# Substitutions in a minibinder against a Flavobacterium DUF4468 protein

The target is a DUF4468 domain-containing protein from Flavobacterium.

Target sequence: MKRFLHYFLIFSAFSTYAQIKVEVTPNGINPNQIQETIPSMTDERFIELSQMWIAEFSRGESNITEVTANSLTIDAMRDNAFLYRNKGETFLHNIKYQLKISKNGDTYTSSIKILEIYARKVLLESTIADYFLPNGILKEGFEEVKPSLERSLNIILNSYDRYLKTTKS

Starting binder sequence: MTREERRERLARQFDEFVREAKAAGRVLTEDSIEDLAAYVTGGGPISFDDFQFLYFKLLEYLRAQ

In silico complex, binder last:
């Protein structure tokens, strides 16, 4: 009885989060900018929390390429970010992604894009668009690219959003 | 260069890579795709088409052992 009530409360807490969802298209990530409300904080605290988040989330596999009074640009790695199957083989790809994050009063905006794609440690010349036909349908054999990459991007974006909304100064 | 010419070149480079591995007593595995890609590109980026072509060549070789 006590464990059942505990599980119920945990579920209720998770259900109060707005879930960020993005779509992977041949033309980029849609929406190309996400806006969310945040708890009251200074611009300085916003920058500090964002730096703490990426250091923990990426386990140090990140580089902050630009910092201003209210914004950051972050390049980071994600292993096994998407997959597809071809001729009975599963191909897992790593990505280097870029987050651009800005605070404006009681909101922040973020955008995410894919900078590089890796097969194991091998840099591919490919972009995400190369997995799509011109009409936006996935090429044969690449049907899983879109849903698997969207899952990874949503994990990244929601991890950051939860960190800002739940971490106390 | 045409696609056919590129594939023929990649196939020759694969055969060279295998010959060099045998001569050196190295055992190839699926992980050898990293060294093979680097051999073909000189350590630069590779297209996913070339990567897949080489990877399936490697798998065919390994399964024939």
């Amino acid at each position: 009885m006590k464990r059942f009530l505990h599980y119920f409360l945990i579920f209720s807490a998770f259900s109060t989060y707005a879930q960020i969802k993005v779509e992977v298209t041949p033309n980029g990530i849609n929406p190309n900018q996400i806006q969310e409300t945040i708890p009251s904080m200074t611009d300085e605290r916003f920058i500090e929390l964002s730096q703490m988040w990426i250091a923990e989330f990426s386990r140090g596999e990140s580089n902050i390429t630009e910092v201003t009074a209210n914004s950051l640009t972050i390049d980071a790695m994600r292993d096994n970010a998407f997959l597809y199957r071809n001729k009975g083989e599963t191909f897992l790809h790593n990505i280097k992604y870029q987050l651009k994050i800005s605070k404006n009063g009681d909101t922040y905006t973020s955008s995410i894009k894919i900078l590089e794609i890796y097969a194991r440690k091998v840099l591919l010349e490919s972009t995400i668009a190369d997995y799509f036909l011109p009409n936006g349908i996935l090429k044969e054999g690449f049907e899983e690219v879109k849903p698997s990459l969207e899952r990874s991007l949503n994990i990244i974006l929601n991890s950051y959003d939860r960190y800002l909304k739940t971490t106390k100064s | 260069m045409t696609r056919e010419e590129r594939r023929e070149r990649l196939a020759r480079q694969f055969d060279e890579f295998v010959r060099e591995a045998k001569a050196a007593g190295r055992v190839l595995t699926e992980d050898s795709i990293e060294d093979l890609a680097a051999y073909v590109t000189g350590g630069g980026p590779i297209s996913f088409d070339d990567f897949q072509f080489l990877y399936f060549k490697l798998l065919e070789y390994l399964r024939a052992q």

The structures and binding effects described here may be plausible, but they are computed rather than measured.

## Round 1: Positions 30, 46 and 48

According to the prediction, p.Glu30Phe + p.Ile46Tyr + p.Phe48Asn makes the binder far worse at holding the target. In the starting design, binder Ile46 forms backbone-to-backbone hydrogen bonds with target Leu123 and Glu125, binder Phe48 rests against target Ser126, Asp130 and Phe142, and binder Glu30 grazes target Arg120.

The variant cannot be placed reliably on the target, and no single substitution can be blamed. The starting design remains the incumbent.

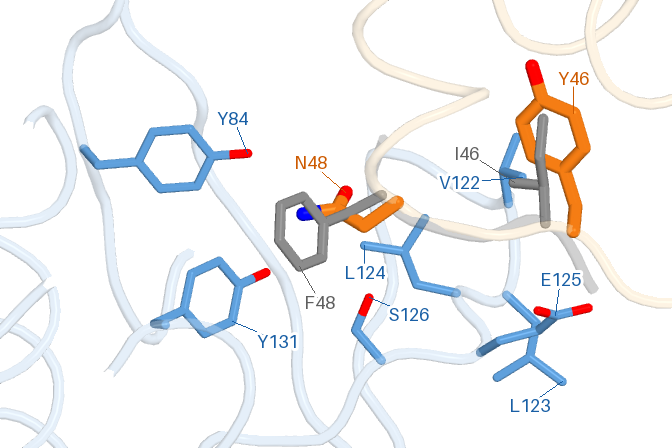
Binder p.Phe48Asn and p.Ile46Tyr are overlaid on the earlier pose, with old side chains gray, new ones orange, and target residues, including Val122 through Ser126, blue. Throughout, dashed lines are the polar contacts of just the one model drawn; some don't hold up in repeat predictions, and the text doesn't count them.

## Round 2: Position 48

The predicted effect of p.Phe48Met is favorable for binding. Methionine keeps the contact with target Phe142 and reaches Tyr131, while giving up the packing against target Ser126 and Asp130 and a backbone hydrogen bond to Ser126. A flexible hydrophobic chain may fit beside these aromatic residues more easily than a rigid ring does. Met48 is carried forward.

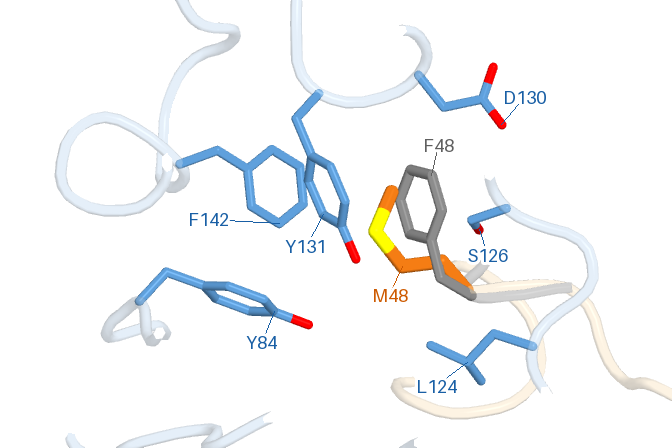
Binder p.Phe48Met is shown with target Ser126, Asp130, Tyr131 and Phe142.

## Round 3: Position 56

In the binder's third helix, p.Phe56Leu is predicted to be roughly neutral for binding. Leucine retains phenylalanine's contacts with target Lys87, Glu89 and Phe91 but misses Asn86, and binder Phe51 slips off target Val122. A sizeable aliphatic group apparently does about as well as a ring here. The incumbent keeps Phe56.

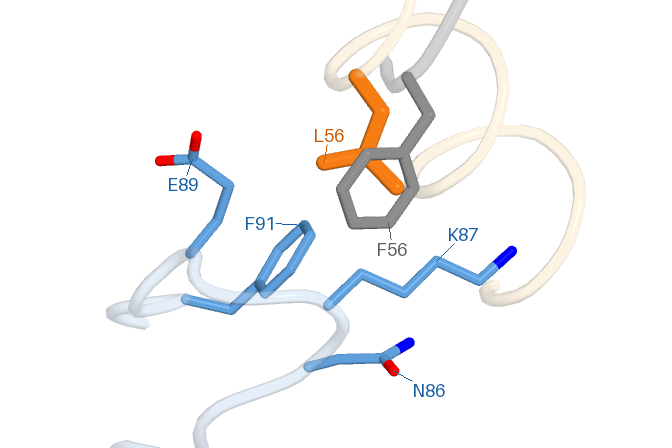
Binder p.Phe56Leu appears beside target Asn86, Lys87, Glu89 and Phe91.

## Round 4: Positions 30, 46 and 55

For this binder, p.Glu30Ile + p.Ile46Pro + p.Tyr55Phe is expected to hinder binding severely. In the incumbent, Glu30 forms a salt bridge with target Arg120, and binder Tyr55 leans on target Phe91. The variant has no dependable bound structure.

Proline lacks an amide hydrogen, so it could disrupt the backbone pairing of binder position 46 with target Leu123 and Glu125, though the other substitutions may also contribute. None is kept.

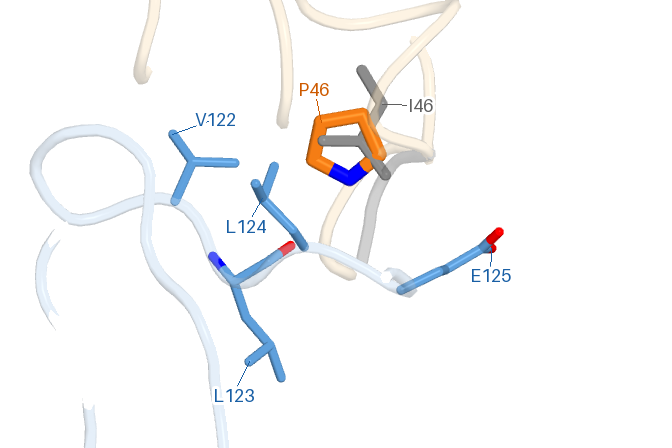
Binder p.Ile46Pro is overlaid on the earlier pose beside target Val122 through Glu125.

## Round 5: Position 51

Per the model, p.Phe51Ala probably impairs recognition of the target, and by a wide margin. From the third helix, binder Phe51 reaches target Phe91, Ala119, Val122 and Leu124, whereas alanine only brushes Leu124. The likely cost is that a methyl group leaves this hydrophobic patch largely uncovered. Phe51 stays.

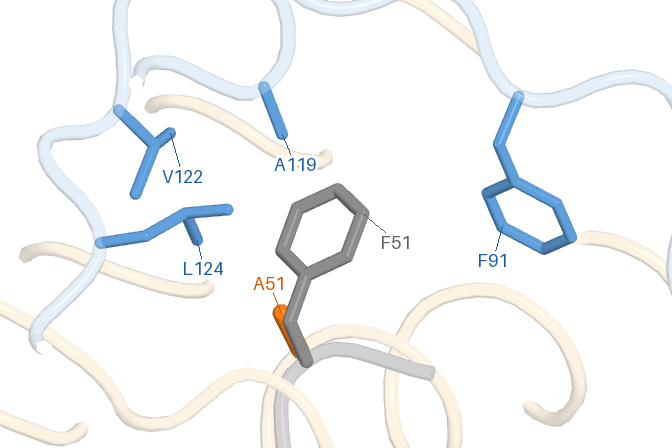
Binder p.Phe51Ala faces target Phe91, Ala119, Val122 and Leu124.

## Round 6: Position 52

The prediction is that p.Gln52Tyr makes the binder better at holding the target. Glutamine hydrogen-bonds to target Tyr84 and Asn86. Tyrosine instead nestles against target Tyr84, Phe91, Tyr131 and Phe142, and hydrogen-bonds to His93 and Tyr131. A ring with a polar tip seems well matched to this aromatic cluster.

Elsewhere, binder Ile33 meets target Arg120, and binder Met48 gains packing and a backbone hydrogen bond with target Ser126. Tyr52 joins the incumbent.

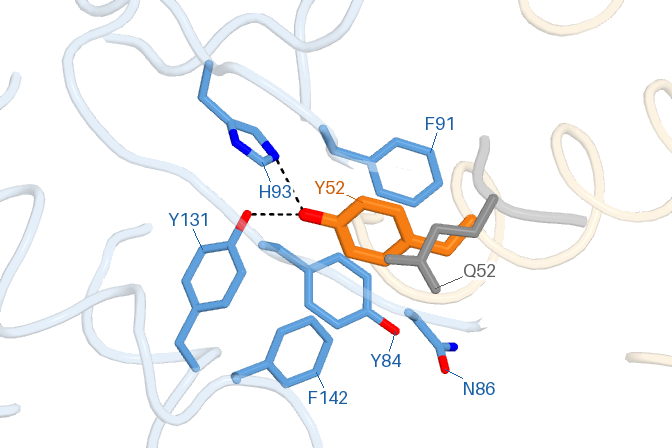
Binder p.Gln52Tyr is drawn among target Tyr84, Phe91, His93, Tyr131 and Phe142.

## Round 7: Positions 48, 52 and 56

The computed effect of p.Met48Phe + p.Tyr52Gln + p.Phe56Ile is strongly unfavorable for binding. Binder Phe48 keeps methionine's partners, but Gln52 engages only target Asn86 and Phe91, abandoning most of the aromatic cluster. Binder Ile56 loses target Asn86 and Glu89.

Undoing both earlier gains plausibly explains much of the drop, although isoleucine's share cannot be separated out. The incumbent stands.

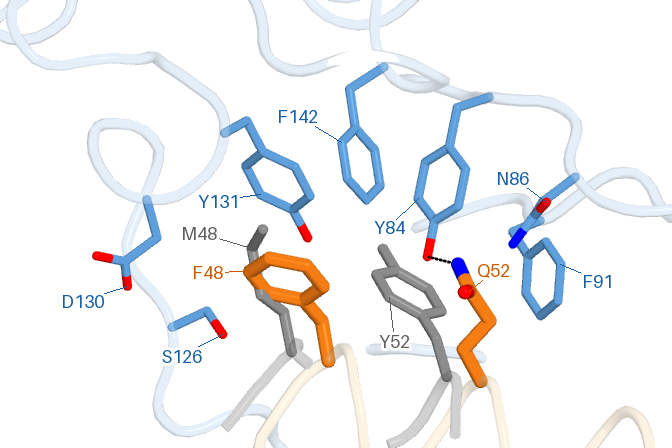
Binder p.Met48Phe and p.Tyr52Gln appear with target Tyr84, Asn86, Phe91, Tyr131 and Phe142.

## Round 8: Position 48

As modelled, p.Met48Arg is about neutral for binding. Arginine preserves the packing against target Tyr131 and Phe142 and adds a hydrogen bond to the backbone of target Asp130. However, it brings a positive charge near target Lys139, binder Tyr52 loses target Tyr131, and binder Tyr55 loses a hydrogen bond to target Arg120.

The long, flexible chain may stand in for methionine while the gains and losses cancel. Met48 is retained.

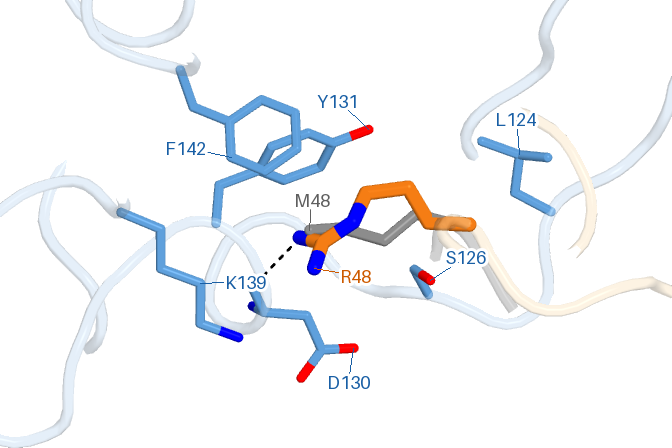
Binder p.Met48Arg is shown near target Asp130, Tyr131, Lys139 and Phe142.

## Round 9: Position 33

For this binder, p.Ile33Gln greatly hinders predicted binding. Both side chains lie against target Arg120, so the contacts do not explain the result. Isoleucine might help seat the binder's second helix, but that is conjecture. Ile33 stays.

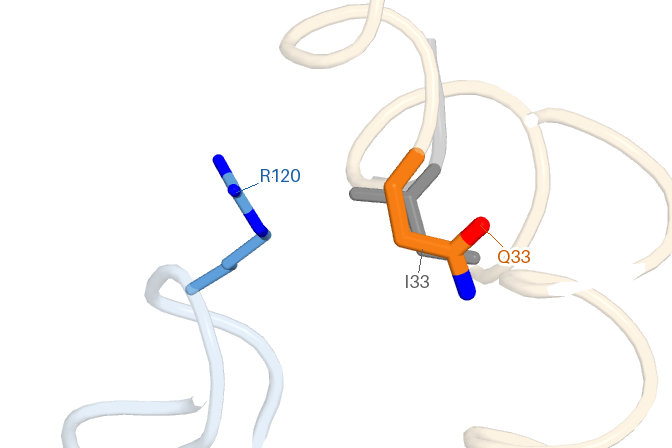
Binder p.Ile33Gln sits beside target Arg120.

## Round 10: Position 56

In the model, p.Phe56Pro probably impairs recognition of the target. Phenylalanine spans target Asn86, Lys87, Glu89 and Phe91, while proline makes no lasting contact and may distort the helix. Binder Leu59 also loses target Glu89.

New contacts from binder Ile33 to target Val122 and from binder Phe51 to target Arg120 apparently fail to compensate. The substitution is dropped.

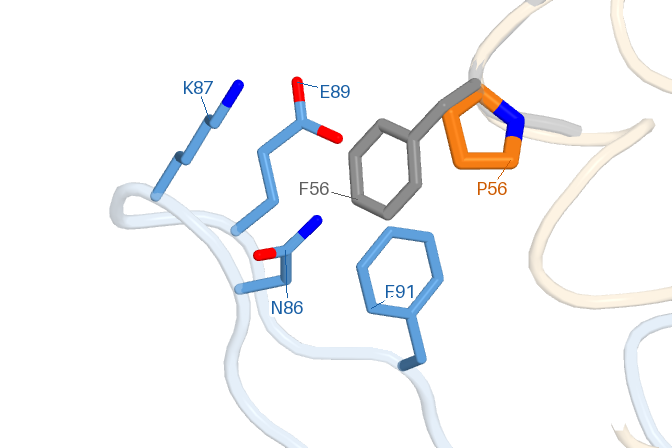
Binder p.Phe56Pro is drawn with target Asn86, Lys87, Glu89 and Phe91.

## Round 11: Position 47

According to the prediction, p.Ser47Pro improves the binder's hold on the target. In the loop before the third helix, serine only skims target Glu125 and Ser126, whereas proline settles against Glu125. Its ring may also steady the neighboring binder Ile46 for backbone pairing. Pro47 is carried forward.

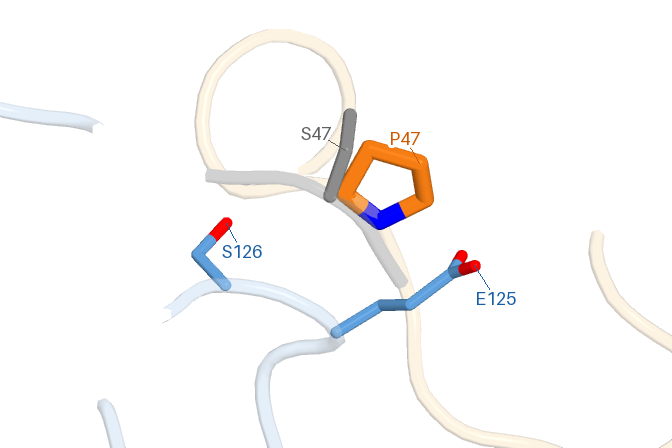
Binder p.Ser47Pro lies next to target Glu125 and Ser126.

## Round 12: Position 48

Taken alone, p.Met48Phe has a strongly unfavorable predicted effect on binding. The ring touches the same target residues as methionine, but the backbone hydrogen bond to target Ser126 disappears. Binder Phe51 and Tyr52 both lose target Phe91, and binder Phe56 trades target Asn86 for Tyr84.

This agrees with round 2 and suggests that a rigid ring here shifts the rest of the helix. Met48 stays.

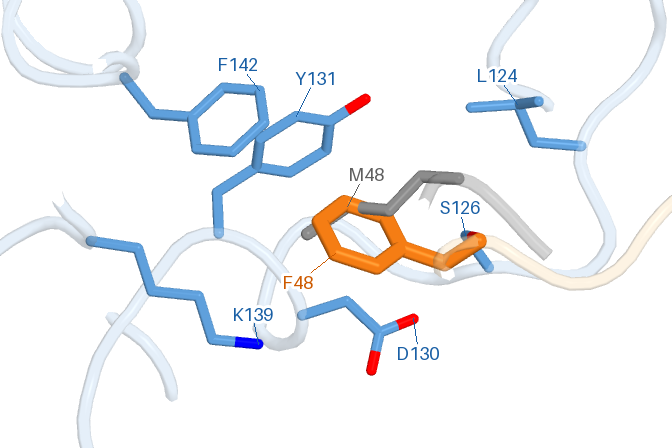
Binder p.Met48Phe appears among target Ser126, Asp130, Tyr131 and Phe142.

## Round 13: Positions 47, 52 and 56

The combination p.Pro47His + p.Tyr52Arg + p.Phe56Ala is computed to be highly unfavorable for binding. Binder His47 hardly reaches target Glu125. Binder Arg52 keeps target Tyr84 and Phe142 but lacks tyrosine's hydrogen bonds, and binder Ala56 has no consistent partner.

Binder positions 51, 52 and 56 all release target Phe91, so the damage probably reflects several losses together. The incumbent is unchanged.

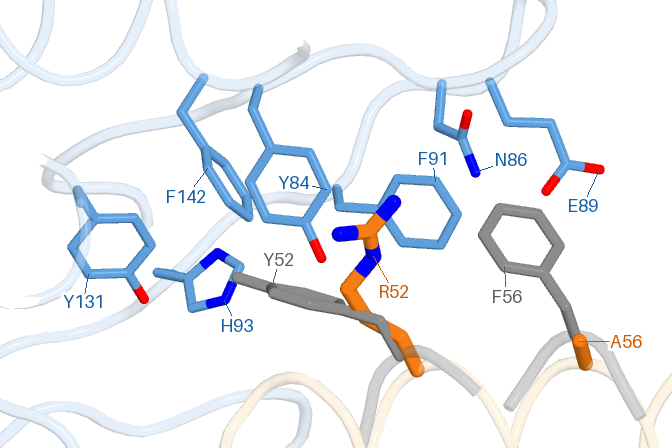
Binder p.Tyr52Arg and p.Phe56Ala are shown with target Tyr84, Glu89, Phe91, His93 and Phe142.

## Round 14: Position 63

Near the binder's C-terminus, p.Arg63Tyr is expected to hinder binding. Arginine forms a salt bridge with target Glu89, which the uncharged tyrosine merely grazes. Losing that charge pair is the simplest explanation. Arg63 is retained.

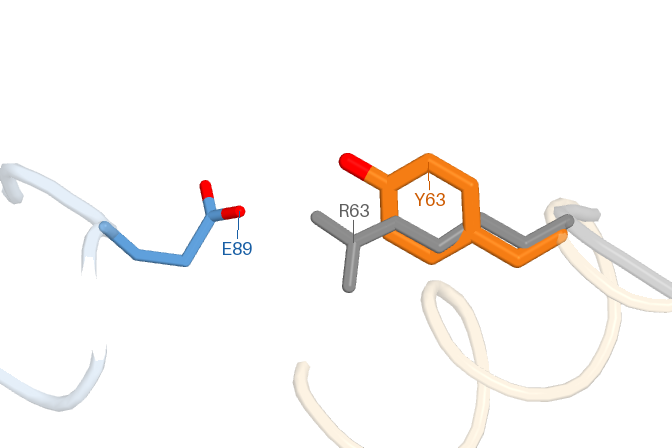
Binder p.Arg63Tyr faces target Glu89.

## Round 15: Positions 30, 33 and 56

Per the model, p.Glu30Leu + p.Ile33Tyr + p.Phe56Tyr probably weakens recognition of the target. Binder Leu30 replaces the salt bridge to target Arg120 with simple packing, and binder position 33 moves from target Arg120 to Val122. Binder Tyr56 adds hydrogen bonds to target Asn86, but binder Tyr52 swaps its bond to target His93 for one to Tyr84.

The new hydrogen bonds evidently do not ensure a net gain, and the culprit is not isolated. None of these substitutions is kept.

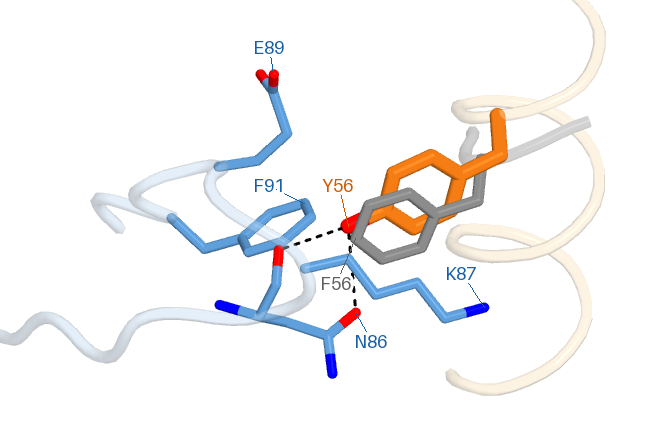
Binder p.Phe56Tyr sits alongside target Asn86, Lys87, Glu89 and Phe91.

## Round 16: Positions 34, 49 and 56

By the prediction, p.Glu34Val + p.Asp49Phe + p.Phe56Leu makes the binder better at holding the target. Binder Asp49 has no stable partner, whereas Phe49 lies against target Lys139 and Phe142. Binder Val34 largely withdraws from target Lys121 and Val122, and binder Leu56 keeps only target Glu89 and Phe91.

The added aromatic packing is an appealing explanation, especially as Leu56 is about neutral in round 3, but Phe49 is not tested alone. All three enter the incumbent.

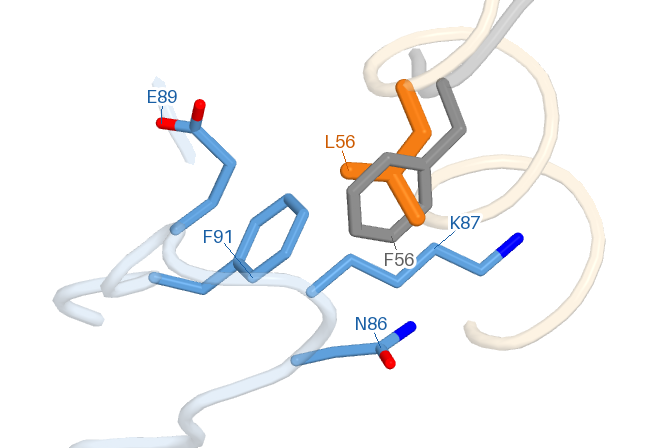
Binder p.Phe56Leu is pictured with target Asn86, Lys87, Glu89 and Phe91.

## Round 17: Position 31

The modelled effect of p.Asp31Lys is roughly neutral for binding. Aspartate forms a salt bridge from the second helix to target Arg120, while lysine finds no persistent contact. Binder Glu30 loses its bridge to the same arginine. These charge pairs may contribute little, perhaps because water competes for them. The incumbent keeps Asp31.

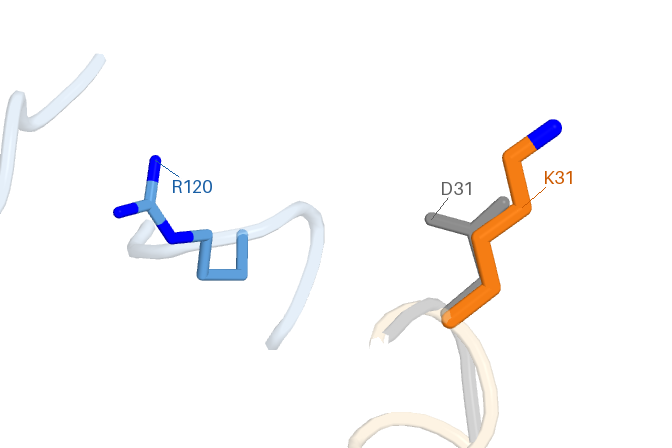
Binder p.Asp31Lys is shown with target Arg120.

## What this target wants from a binder

The best design comes from round 16 and is predicted to bind far better than the start, with a confidently modelled interface. It carries p.Glu34Val + p.Ser47Pro + p.Phe48Met + p.Asp49Phe + p.Gln52Tyr + p.Phe56Leu.

Final binder sequence: MTREERRERLARQFDEFVREAKAAGRVLTEDSIVDLAAYVTGGGPIPMFDFYFLYLKLLEYLRAQ

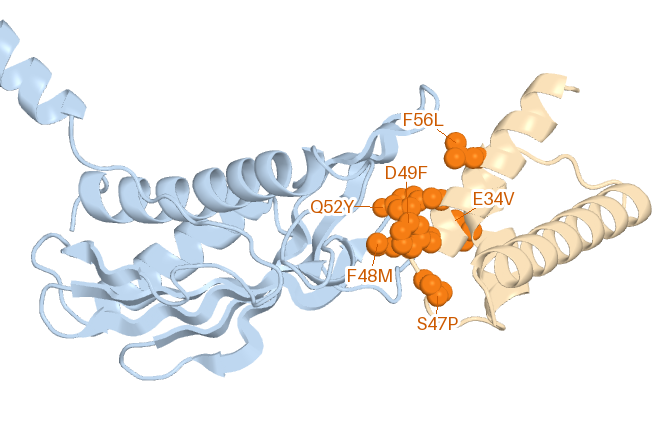
The whole final complex shows the target in pale blue and the binder in pale orange, with side chains that differ from the start as orange spheres.

The predictions favor an interface built around the binder's third helix. Its Phe51 covers the target's hydrophobic patch at Phe91, Ala119, Val122 and Leu124, and its Tyr52 combines aromatic packing with hydrogen bonds to target His93 and Tyr131. Binder position 48 does best with a long, flexible chain against target Tyr131 and Phe142, and position 56 accepts phenylalanine or leucine. A ring at binder position 49 may add to this.

Around that core, the predictions favor binder Pro47 beside the backbone pairing of Ile46, isoleucine over glutamine at binder position 33, and binder Arg63 opposite target Glu89. The salt bridges to target Arg120 look more dispensable.

The changes to avoid in the binder are shrinking Phe51, putting phenylalanine at 48, placing proline in the helix at 56 and removing the charge at 63. Replacing Ile46 also looks risky, although that evidence comes only from combined substitutions.